A proline just beyond a pair of cysteines is the landmark of this site on the target, a DUF3299 domain-containing protein from Alphaproteobacteria. The starting antibody Fv gathered light-chain aromatic rings around it, while the heavy chain covered a neighbouring hydrophobic strand. All structures and binding effects here were computed, not measured.

Target: MQSCRPFPGAVVAAVVIGWAMWATAQDYGQDYEQDAASVTAEGADAAIDEEPHERMDYRDALELGITPALPEIEDAVSWDLLITSTLGYDERFDELRPMFPPEVRALAGTQVKIVGFNIPLDSSGHRILLSLISPSCPFCLPGGPETVVEVEAVESIGMQLEPIILEGTFELIGDGVWTGRYFYRLTGARRIS

Starting Fv: VH: EVKLVESGEGLVKPGGSLKLSCAASGFKVGDAYMSWVRQTPEKRLDWVAYIMMGSDIPYYADTVKGRFTISRDNARNTLYLQMSSLKSEDTAMYYCTRVSFAIEDDDDFVWGTGTTVTVSS VL: DIVMTQSQKFMSTSVGDRVSVTCKASQNYFDEVAWYQQKSGQSPKVVIYSANTRASGVPDRFTGSGSGTDFTLTISNVQSEDLAEYFCHQHWLHYSTFGGGTKLEIK

Backbone model:
């Protein structure tokens, strides 16, 4: 169980979190002790004990502006659509299976364009995950298999932190038994941005 | 063959500092997801920190955030854990690990032999 | 946050028996669950990864199973050298959580 406290609601004077904790307090070589004093930094409203230690759903992080959103790209597949796929219990096989909505199923086998963040799967750059969720979000809970696309790229995709746009053949993974892996694959993929 | 060898063990007082090193051979640390995991005297395994493949983005467990820094030196093929503001709860055997979430074979599950950190007043 | 629970902290069995060590995840992202064997004085050693794939050199009496939130390590025909503590581990990027461990004793 994480020891972080819940992020304060909107009513709670707003604001808080300075990001700064990342850089600042690392140099102290002392035993831990809670200080309620406002000696070092704070402003009036607060900051008292309000830190968002608890991780949150990525959609809340986007709404709060603490993680970067993907840009909107003309004619690209919408992540609002892709995240509607779920795991469901299939009584016919007594097992979990991906449940793809008809609009998602209609994409299978087609050439599509998708924007996302690059998460490498190996050092070659030919295998990556294309992610809805920025890997740099400090407060995000992970998304599930609906939030990523496994990519097989025809040329090595270089590292960068900014979103990339890929084009390739869209495939559904696990149209049978759920294998504990991804929902989506993009094959023959090529970076176009 | 892939190997990880930790060093930097020590006995320190609360509030002290210590830097752990992990020398890697058989692969490049920049080409892998690297982490530190510790095992407490009660045998509980706790993840401590990660550093992403191909970038310097670090991640920390809440219990060490602001006190520990993970880093790597690709030229020396070495992973580091700089520990500051040590507490008695940080007493553990510290392991350097290579772990992949897209598993191709068991070579992606490499643990070092561990190095001991003791924080005692 | 993800919690991995191994409800049995201690199990005792005899050579030749079959035992199952269980692990329950509070959330499942990708079935990236590994099982580690740790013998006294040694580093943990992976025996199963990706829930059901046996690591190189591990006897085929070790079997991993499960998906979703319920995962099991089964050891058939238990041998005396299987005396160890067994941990489950789920990870996704920096989200890494170990179970509390199950100590297997062989009579």
């Amino acid at each position: 169980m994480q020891s972080c406290r819940p992020f304060p609601g909107a009513v709670v004077a707003a604001v808080v979190i300075g990001w700064a904790m990342w850089a600042t307090a690392q140099d102290y070589g002392q035993d831990y002790e809670q200080d309620a004093a406002s000696v070092t930094a704070e402003g009036a409203d607060a900051a008292i004990d309000e830190e968002p230690h608890e991780r949150m759903d990525y959609r809340d992080a986007l709404e709060l502006g603490i993680t970067p959103a993907l840009p909107e790209i003309e004619d690209a597949v919408s992540w609002d659509l892709l995240i509607t796929s779920t795991l469901g219990y299939d009584e016919r096989f007594d097992e979990l299976r991906p449940m793809f909505p008809p609009e998602v199923r209609a994409l299978a086998g087609t050439q599509v364009k998708i924007v996302g963040f690059n998460i490498p799967l190996d050092s070659s750059g030919h295998r990556i995950l294309l992610s809805l969720i920025s890997p740099s979000c400090p407060f995000c809970l992970p998304g599930g298999p609906e939030t990523v696309v496994e990519v097989e790229a025809v040329e090595s995709i270089g590292m960068q932190l900014e979103p990339i746009i890929l084009e390739g053949t869209f495939e559904l993974i696990g149209d049978g038994v759920w294998t504990g892996r991804y929902f989506y694959r993009l094959t023959g993929a090529r970076r176009i941005s | 063959e892939v190997k990880l060898v930790e060093s930097g063990e020590g006995l320190v007082k609360p509030g002290g500092s210590l830097k752990l090193s992990c020398a890697a051979s058989g692969f490049k640390v920049g080409d892998a997801y690297m982490s530190w995991v510790r095992q407490t005297p009660e045998k509980r395994l706790d993840w401590v920190a990660y550093i992403m493949m191909g970038s310097d983005i670090p991640y920390y467990a809440d219990t060490v955030k602001g006190r520990f820094t993970i880093s790597r030196d690709n030229a020396r093929n070495t992973l580091y854990l700089q520990m500051s503001s040590l507490k008695s709860e940080d007493t553990a055997m510290y392991y350097c690990t290579r772990v992949s979430f897209a598993i191709e074979d068991d070579d992606d599950f490499v643990w070092g032999t561990g190095t001991t950190v003791t924080v005692s007043s | 946050d993800i919690v991995m629970t191994q409800s049995q902290k201690f199990m005792s069995t005899s050579v030749g028996d079959r035992v199952s060590v269980t692990c329950k995840a509070s959330q499942n992202y990708f079935d990236e669950v590994a099982w580690y064997q740790q013998k006294s004085g040694q580093s943990p050693k992976v025996v199963i990864y990706s829930a059901n794939t046996r690591a190189s050199g591990v006897p085929d009496r070790f079997t991993g199973s499960g998906s979703g939130t319920d995962f099991t390590l089964t050891i058939s025909n238990v041998q005396s050298e299987d005396l160890a503590e067994y941990f489950c581990h789920q990870h996704w990027l920096h989200y890494s959580t170990f179970g509390g461990g199950t100590k297997l004793e062989i009579k």

Numbering is sequential along each chain and follows no antibody scheme.

## Step 1: heavy-chain D31G and F101K

Heavy-chain D31 in CDR-H1 touched target S123, and F101 in CDR-H3 lay against target I119, L121 and L129. For this variant, predicted binding deteriorated sharply, and no reliable complex emerged. A charge on that greasy patch or a more flexible CDR-H1 could have been responsible.

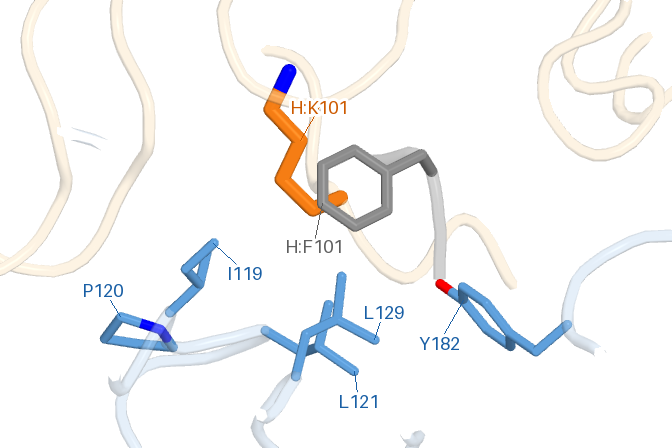
Heavy-chain F101K, with the old side chain gray, the new one orange, and target I119, L121 and L129 among the blue residues. These views use one predicted model apiece and draw its polar contacts as dashes; the discussion ignores those that don't recur across predictions.

## Step 2: heavy-chain Y33E and A102F

Heavy-chain Y33 hydrogen-bonded to the backbone of target P120, and heavy-chain A102 touched target L121. The variant showed far poorer predicted binding and could not be placed with confidence. Glutamate cannot normally donate a hydrogen bond as tyrosine does, and phenylalanine may have overfilled the alanine's space.

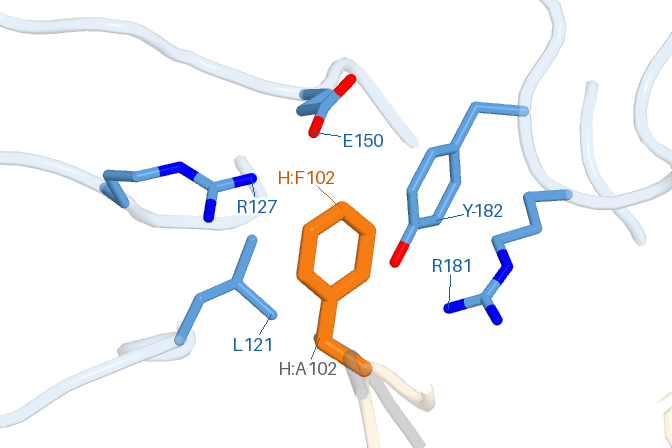
Heavy-chain A102F with target L121, R127 and R181.

## Step 3: heavy-chain F101R and light-chain L93I

Heavy-chain F101 shared target I119 with light-chain L93 of CDR-L3. With both substituted, modelled binding held about steady, so the starting design stayed. The isoleucine kept I119, but the arginine only grazed target L121, and in the shifted complex light-chain Y95 lost its hydrogen bond to target C140. The phenyl ring was apparently dispensable, at least in this pairing.

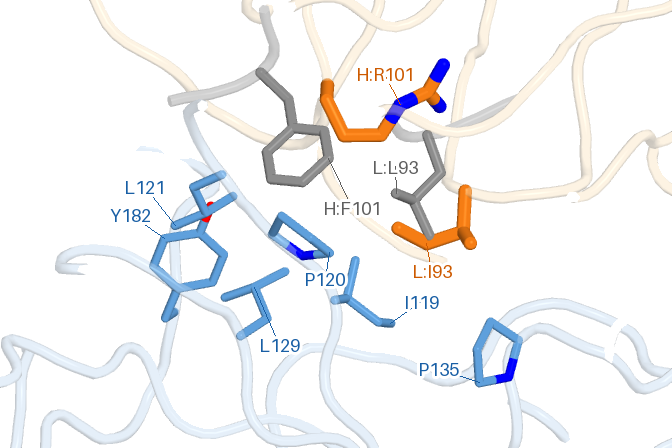
Heavy-chain F101R and light-chain L93I with target I119, L121 and L129.

## Step 4: heavy-chain D105S

Heavy-chain D105 in CDR-H3 had no persistent contact with the target. With serine there, the Fv was predicted to bind better than the start and became the best design so far. The serine found no lasting partner either, so direct contacts do not explain the gain. The Fv did shift, perhaps because removing a charge from an acidic stretch let the loop settle differently.

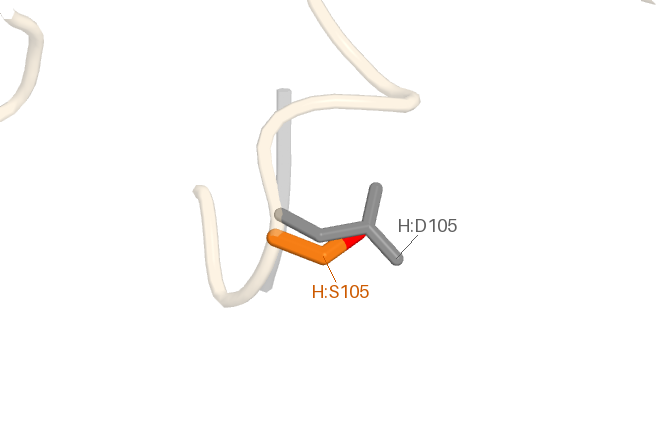
Heavy-chain D105S, with the old binder overlaid on the new pose and no target residue near enough to draw.

## Step 5: heavy-chain F101W and light-chain Y29L

Heavy-chain F101 now touched target I119 and L121, while light-chain Y29 in CDR-L1 rested on the landmark proline, target P142. With both substitutions applied, binding was expected to weaken greatly. No dependable arrangement was found. The indole may have been too bulky, or leucine a poor replacement for a ring against proline.

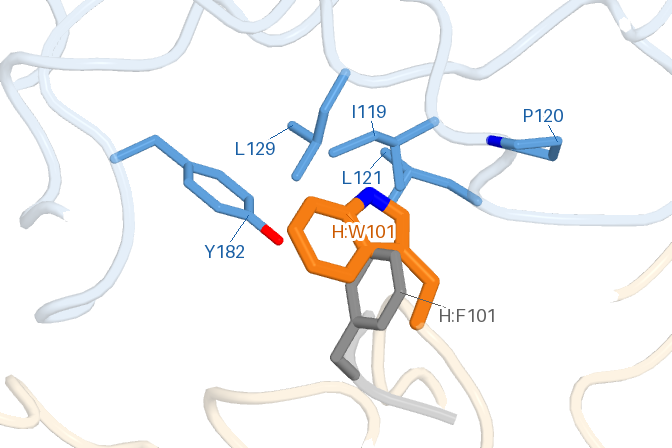
Heavy-chain F101W overlaid on the earlier pose, with target I119, L121 and L129.

## Step 6: heavy-chain A102L and light-chain Y95P

Heavy-chain A102 sat against target L121. Light-chain Y95 touched target R55 and P142 and hydrogen-bonded to the C140 backbone. This variant was a much weaker predicted binder than the best design so far, and its position was uncertain. Proline removed both ring and hydroxyl and may have distorted CDR-L3, while leucine may have crowded CDR-H3.

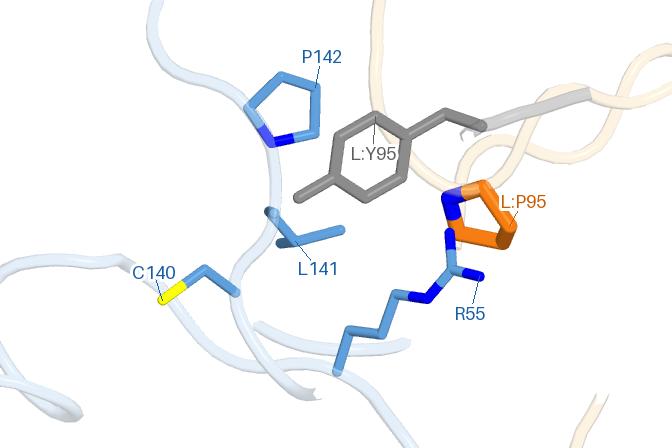
Light-chain Y95P overlaid on the earlier pose, with target R55, C140, L141 and P142.

## Step 7: light-chain Y29N and F30Y

Light-chain Y29 touched target P142, and its neighbour F30 covered target G144, P145, R181 and Y182. For this pair, computed binding deteriorated. The asparagine made no stable contact, and the new tyrosine kept G144 and P145 but exchanged R181 and Y182 for target L87. Light-chain W92 also slipped off P142, so reduced aromatic cover of that proline was a plausible cost.

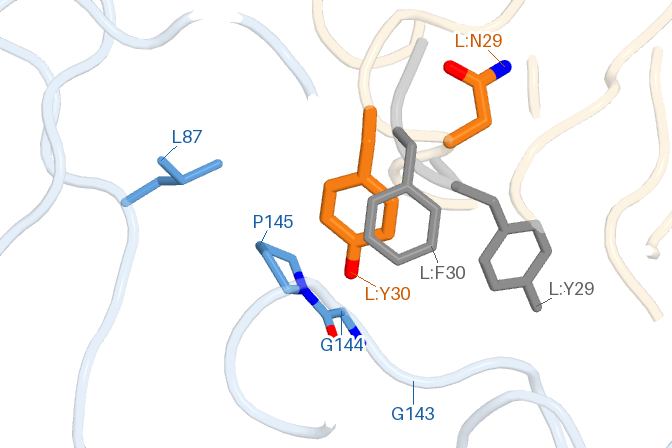
Light-chain Y29N and F30Y with target L87, G143, G144 and P145, the old binder overlaid on the new pose.

## Step 8: heavy-chain G54R

Heavy-chain G54 in CDR-H2 just brushed target M159. The arginine variant showed poorer predicted binding. It reached target S123, and as the Fv moved, light-chain I2 and H94 picked up target P142 and P135, respectively. However, heavy-chain M52 left target P135 and heavy-chain A102 left target L121. Accommodating the long, charged side chain probably cost more packing than it returned.

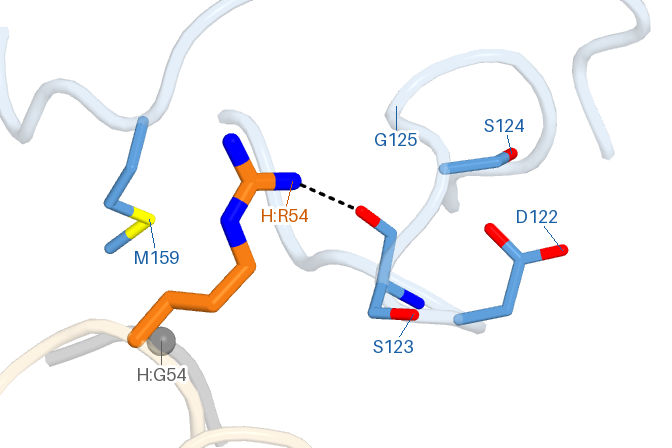
Heavy-chain G54R with target D122, S123 and M159, the old binder overlaid on the new pose.

## Step 9: heavy-chain Y59H and light-chain F30T

Heavy-chain Y59 in CDR-H2 hydrogen-bonded to the backbone of target P135, and light-chain F30 still covered target G144, P145, R181 and Y182. With both substituted, the Fv ranked above the best design so far in predicted binding, and both were carried forward.

Histidine preserved the hydrogen bond, while threonine only skimmed target G180 and R181. Light-chain W92 took over G144 and P145, and heavy-chain M53 gained target M159, although heavy-chain A102 lost target L121. The smaller threonine may have made room for the tryptophan, but neither substitution was tested alone.

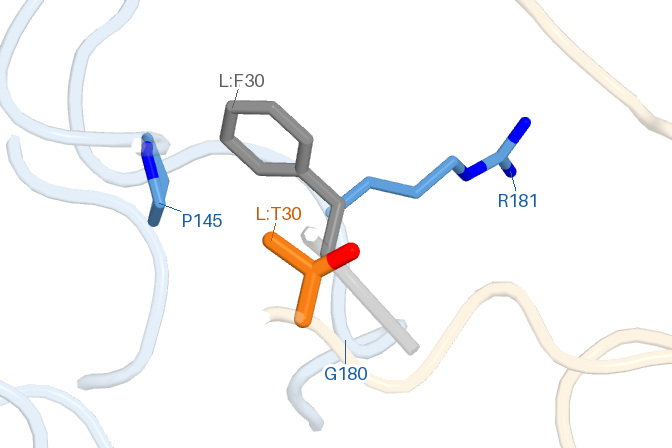
Light-chain F30T with target P145, G180 and R181, the old binder overlaid on the new pose.

## Step 10: heavy-chain Y33V and M52G

Heavy-chain Y33 still bonded to the target P120 backbone, and heavy-chain M52 leaned on target P135. Once both were replaced, binding was expected to weaken severely, and no trustworthy complex was obtained. Removing a hydrogen-bonding ring and a hydrophobic side chain together likely left these two prolines poorly held.

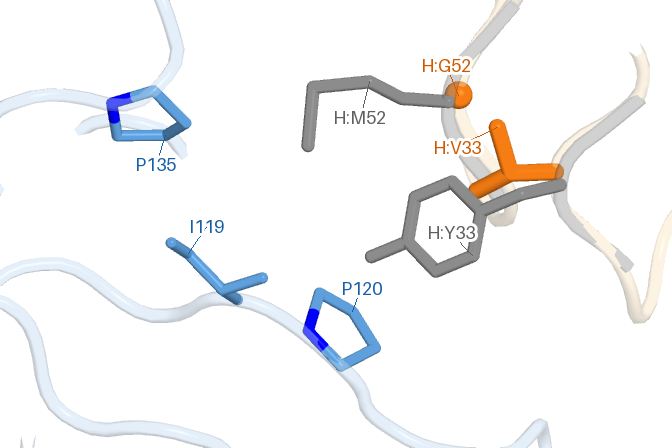
Heavy-chain Y33V and M52G overlaid on the earlier pose, with target I119, P120 and P135.

## Step 11: heavy-chain M53I and I103W

Heavy-chain M53 touched target D122, S123 and M159, while heavy-chain I103 hydrogen-bonded through its backbone to target R181. This variant was a far weaker predicted binder than the best design so far. Tryptophan kept the backbone bond, but isoleucine lost M159, and light-chain H94 came away from target P142. Branching or bulk may have displaced the Fv, though these modest losses hardly explain so large a drop.

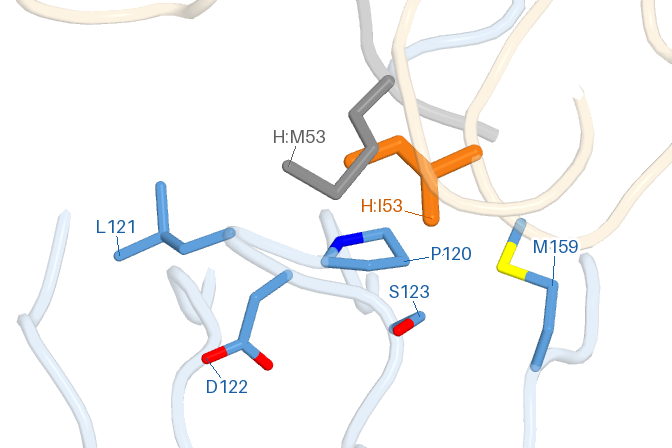
Heavy-chain M53I with target D122, S123 and M159.

## Step 12: heavy-chain G54L and light-chain D31N

Heavy-chain G54 scarcely reached target M159, and light-chain D31 lay against target G180, sharing a backbone-to-backbone hydrogen bond. For this variant, predicted binding improved, making it the best design so far.

Leucine fitted against target P120, S123 and M159. Heavy-chain M53 traded M159 for target P120 and L121, and heavy-chain S55 picked up M159, while light-chain W92 lost target R181. Asparagine retained both G180 interactions. Fuller CDR-H2 packing seems the likelier cause, but removing the light-chain charge may also have helped.

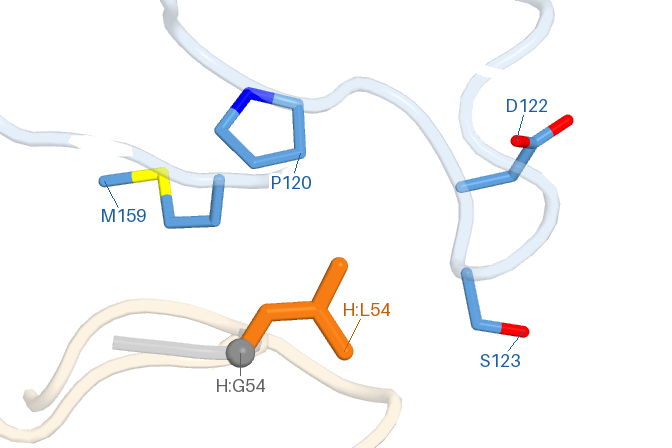
Heavy-chain G54L with target P120, D122, S123 and M159.

## Step 13: heavy-chain I103V

Heavy-chain I103 held target R181 through a backbone hydrogen bond. When valine was tried, modelled binding stayed roughly level, and isoleucine was retained. The bond survived, presumably because it did not depend on the missing methyl group.

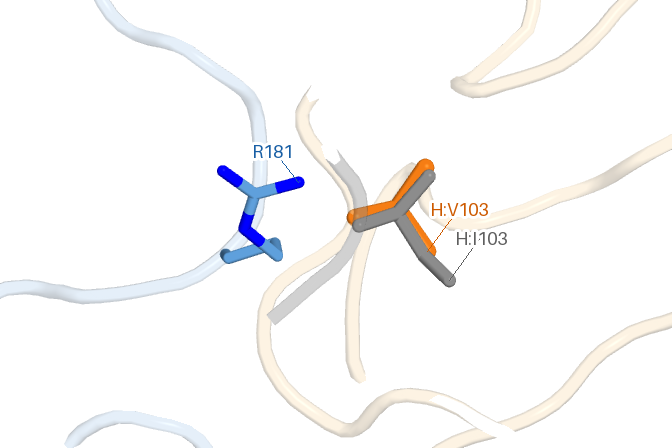
Heavy-chain I103V with target R181.

## Step 14: light-chain H94M

Light-chain H94 in CDR-L3 hydrogen-bonded to the target C140 backbone and touched target P142. With methionine, predicted binding ranked alongside the best design so far, so histidine stayed. The methionine met target P135 instead. Light-chain T30 exchanged contact with target R181 for a hydrogen bond to the G180 backbone, and light-chain W92 exchanged target V148 for R181. Gains and losses seemingly cancelled.

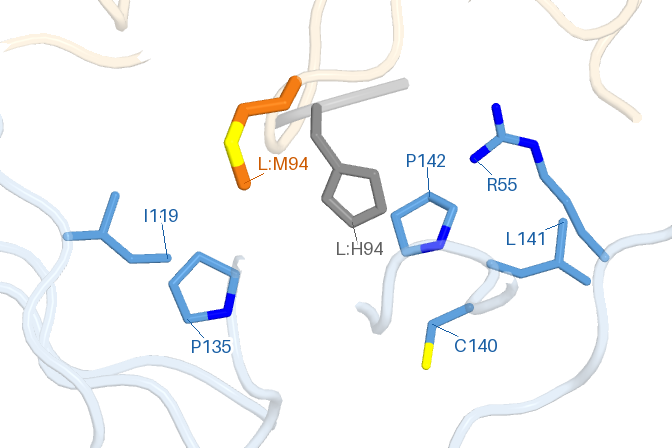
Light-chain H94M with target P135, C140 and P142.

## The resulting design

The overall best came from step 12 and was predicted to bind far better than the start, with a confidently modelled interface. It carried heavy-chain G54L, Y59H and D105S, plus light-chain F30T and D31N.

Final Fv: VH: EVKLVESGEGLVKPGGSLKLSCAASGFKVGDAYMSWVRQTPEKRLDWVAYIMMLSDIPHYADTVKGRFTISRDNARNTLYLQMSSLKSEDTAMYYCTRVSFAIESDDDFVWGTGTTVTVSS VL: DIVMTQSQKFMSTSVGDRVSVTCKASQNYTNEVAWYQQKSGQSPKVVIYSANTRASGVPDRFTGSGSGTDFTLTISNVQSEDLAEYFCHQHWLHYSTFGGGTKLEIK

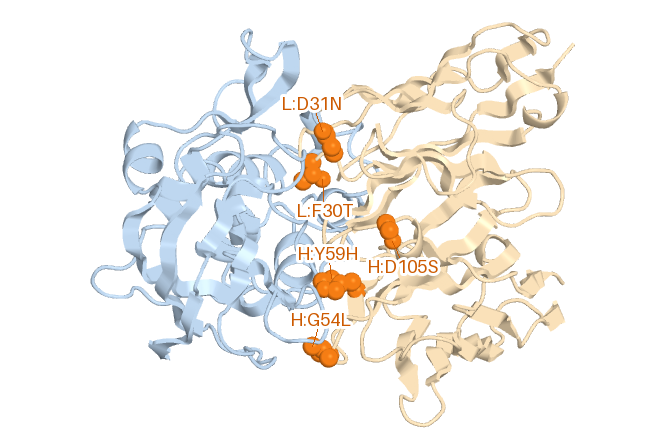
The whole final complex, with the target pale blue, the binder pale orange and the substituted side chains as orange spheres.

## What this target wants

The predictions favored rings at light-chain Y29, W92 and Y95 around the target's P142 loop, with a small residue at light-chain 30. They also favored hydrophobic side chains at heavy-chain 52 to 54 against target P120, P135 and M159, and hydrogen-bonding rings at heavy-chain 33 and 59 for the target backbone. Heavy-chain E104 and light-chain E32 formed salt bridges with target R127 and R181, respectively, though neither was varied. Serine was preferred to aspartate at heavy-chain 105, and there was some latitude for valine at heavy-chain 103 or methionine at light-chain 94.

The predictions argued against arginine at heavy-chain 54. They also disfavored enlarging heavy-chain 102 or 103, putting lysine or tryptophan at heavy-chain 101, and replacing the CDR-H2 methionines or the tyrosines at heavy-chain 33 and light-chain 29 and 95, although those warnings all rest on paired substitutions.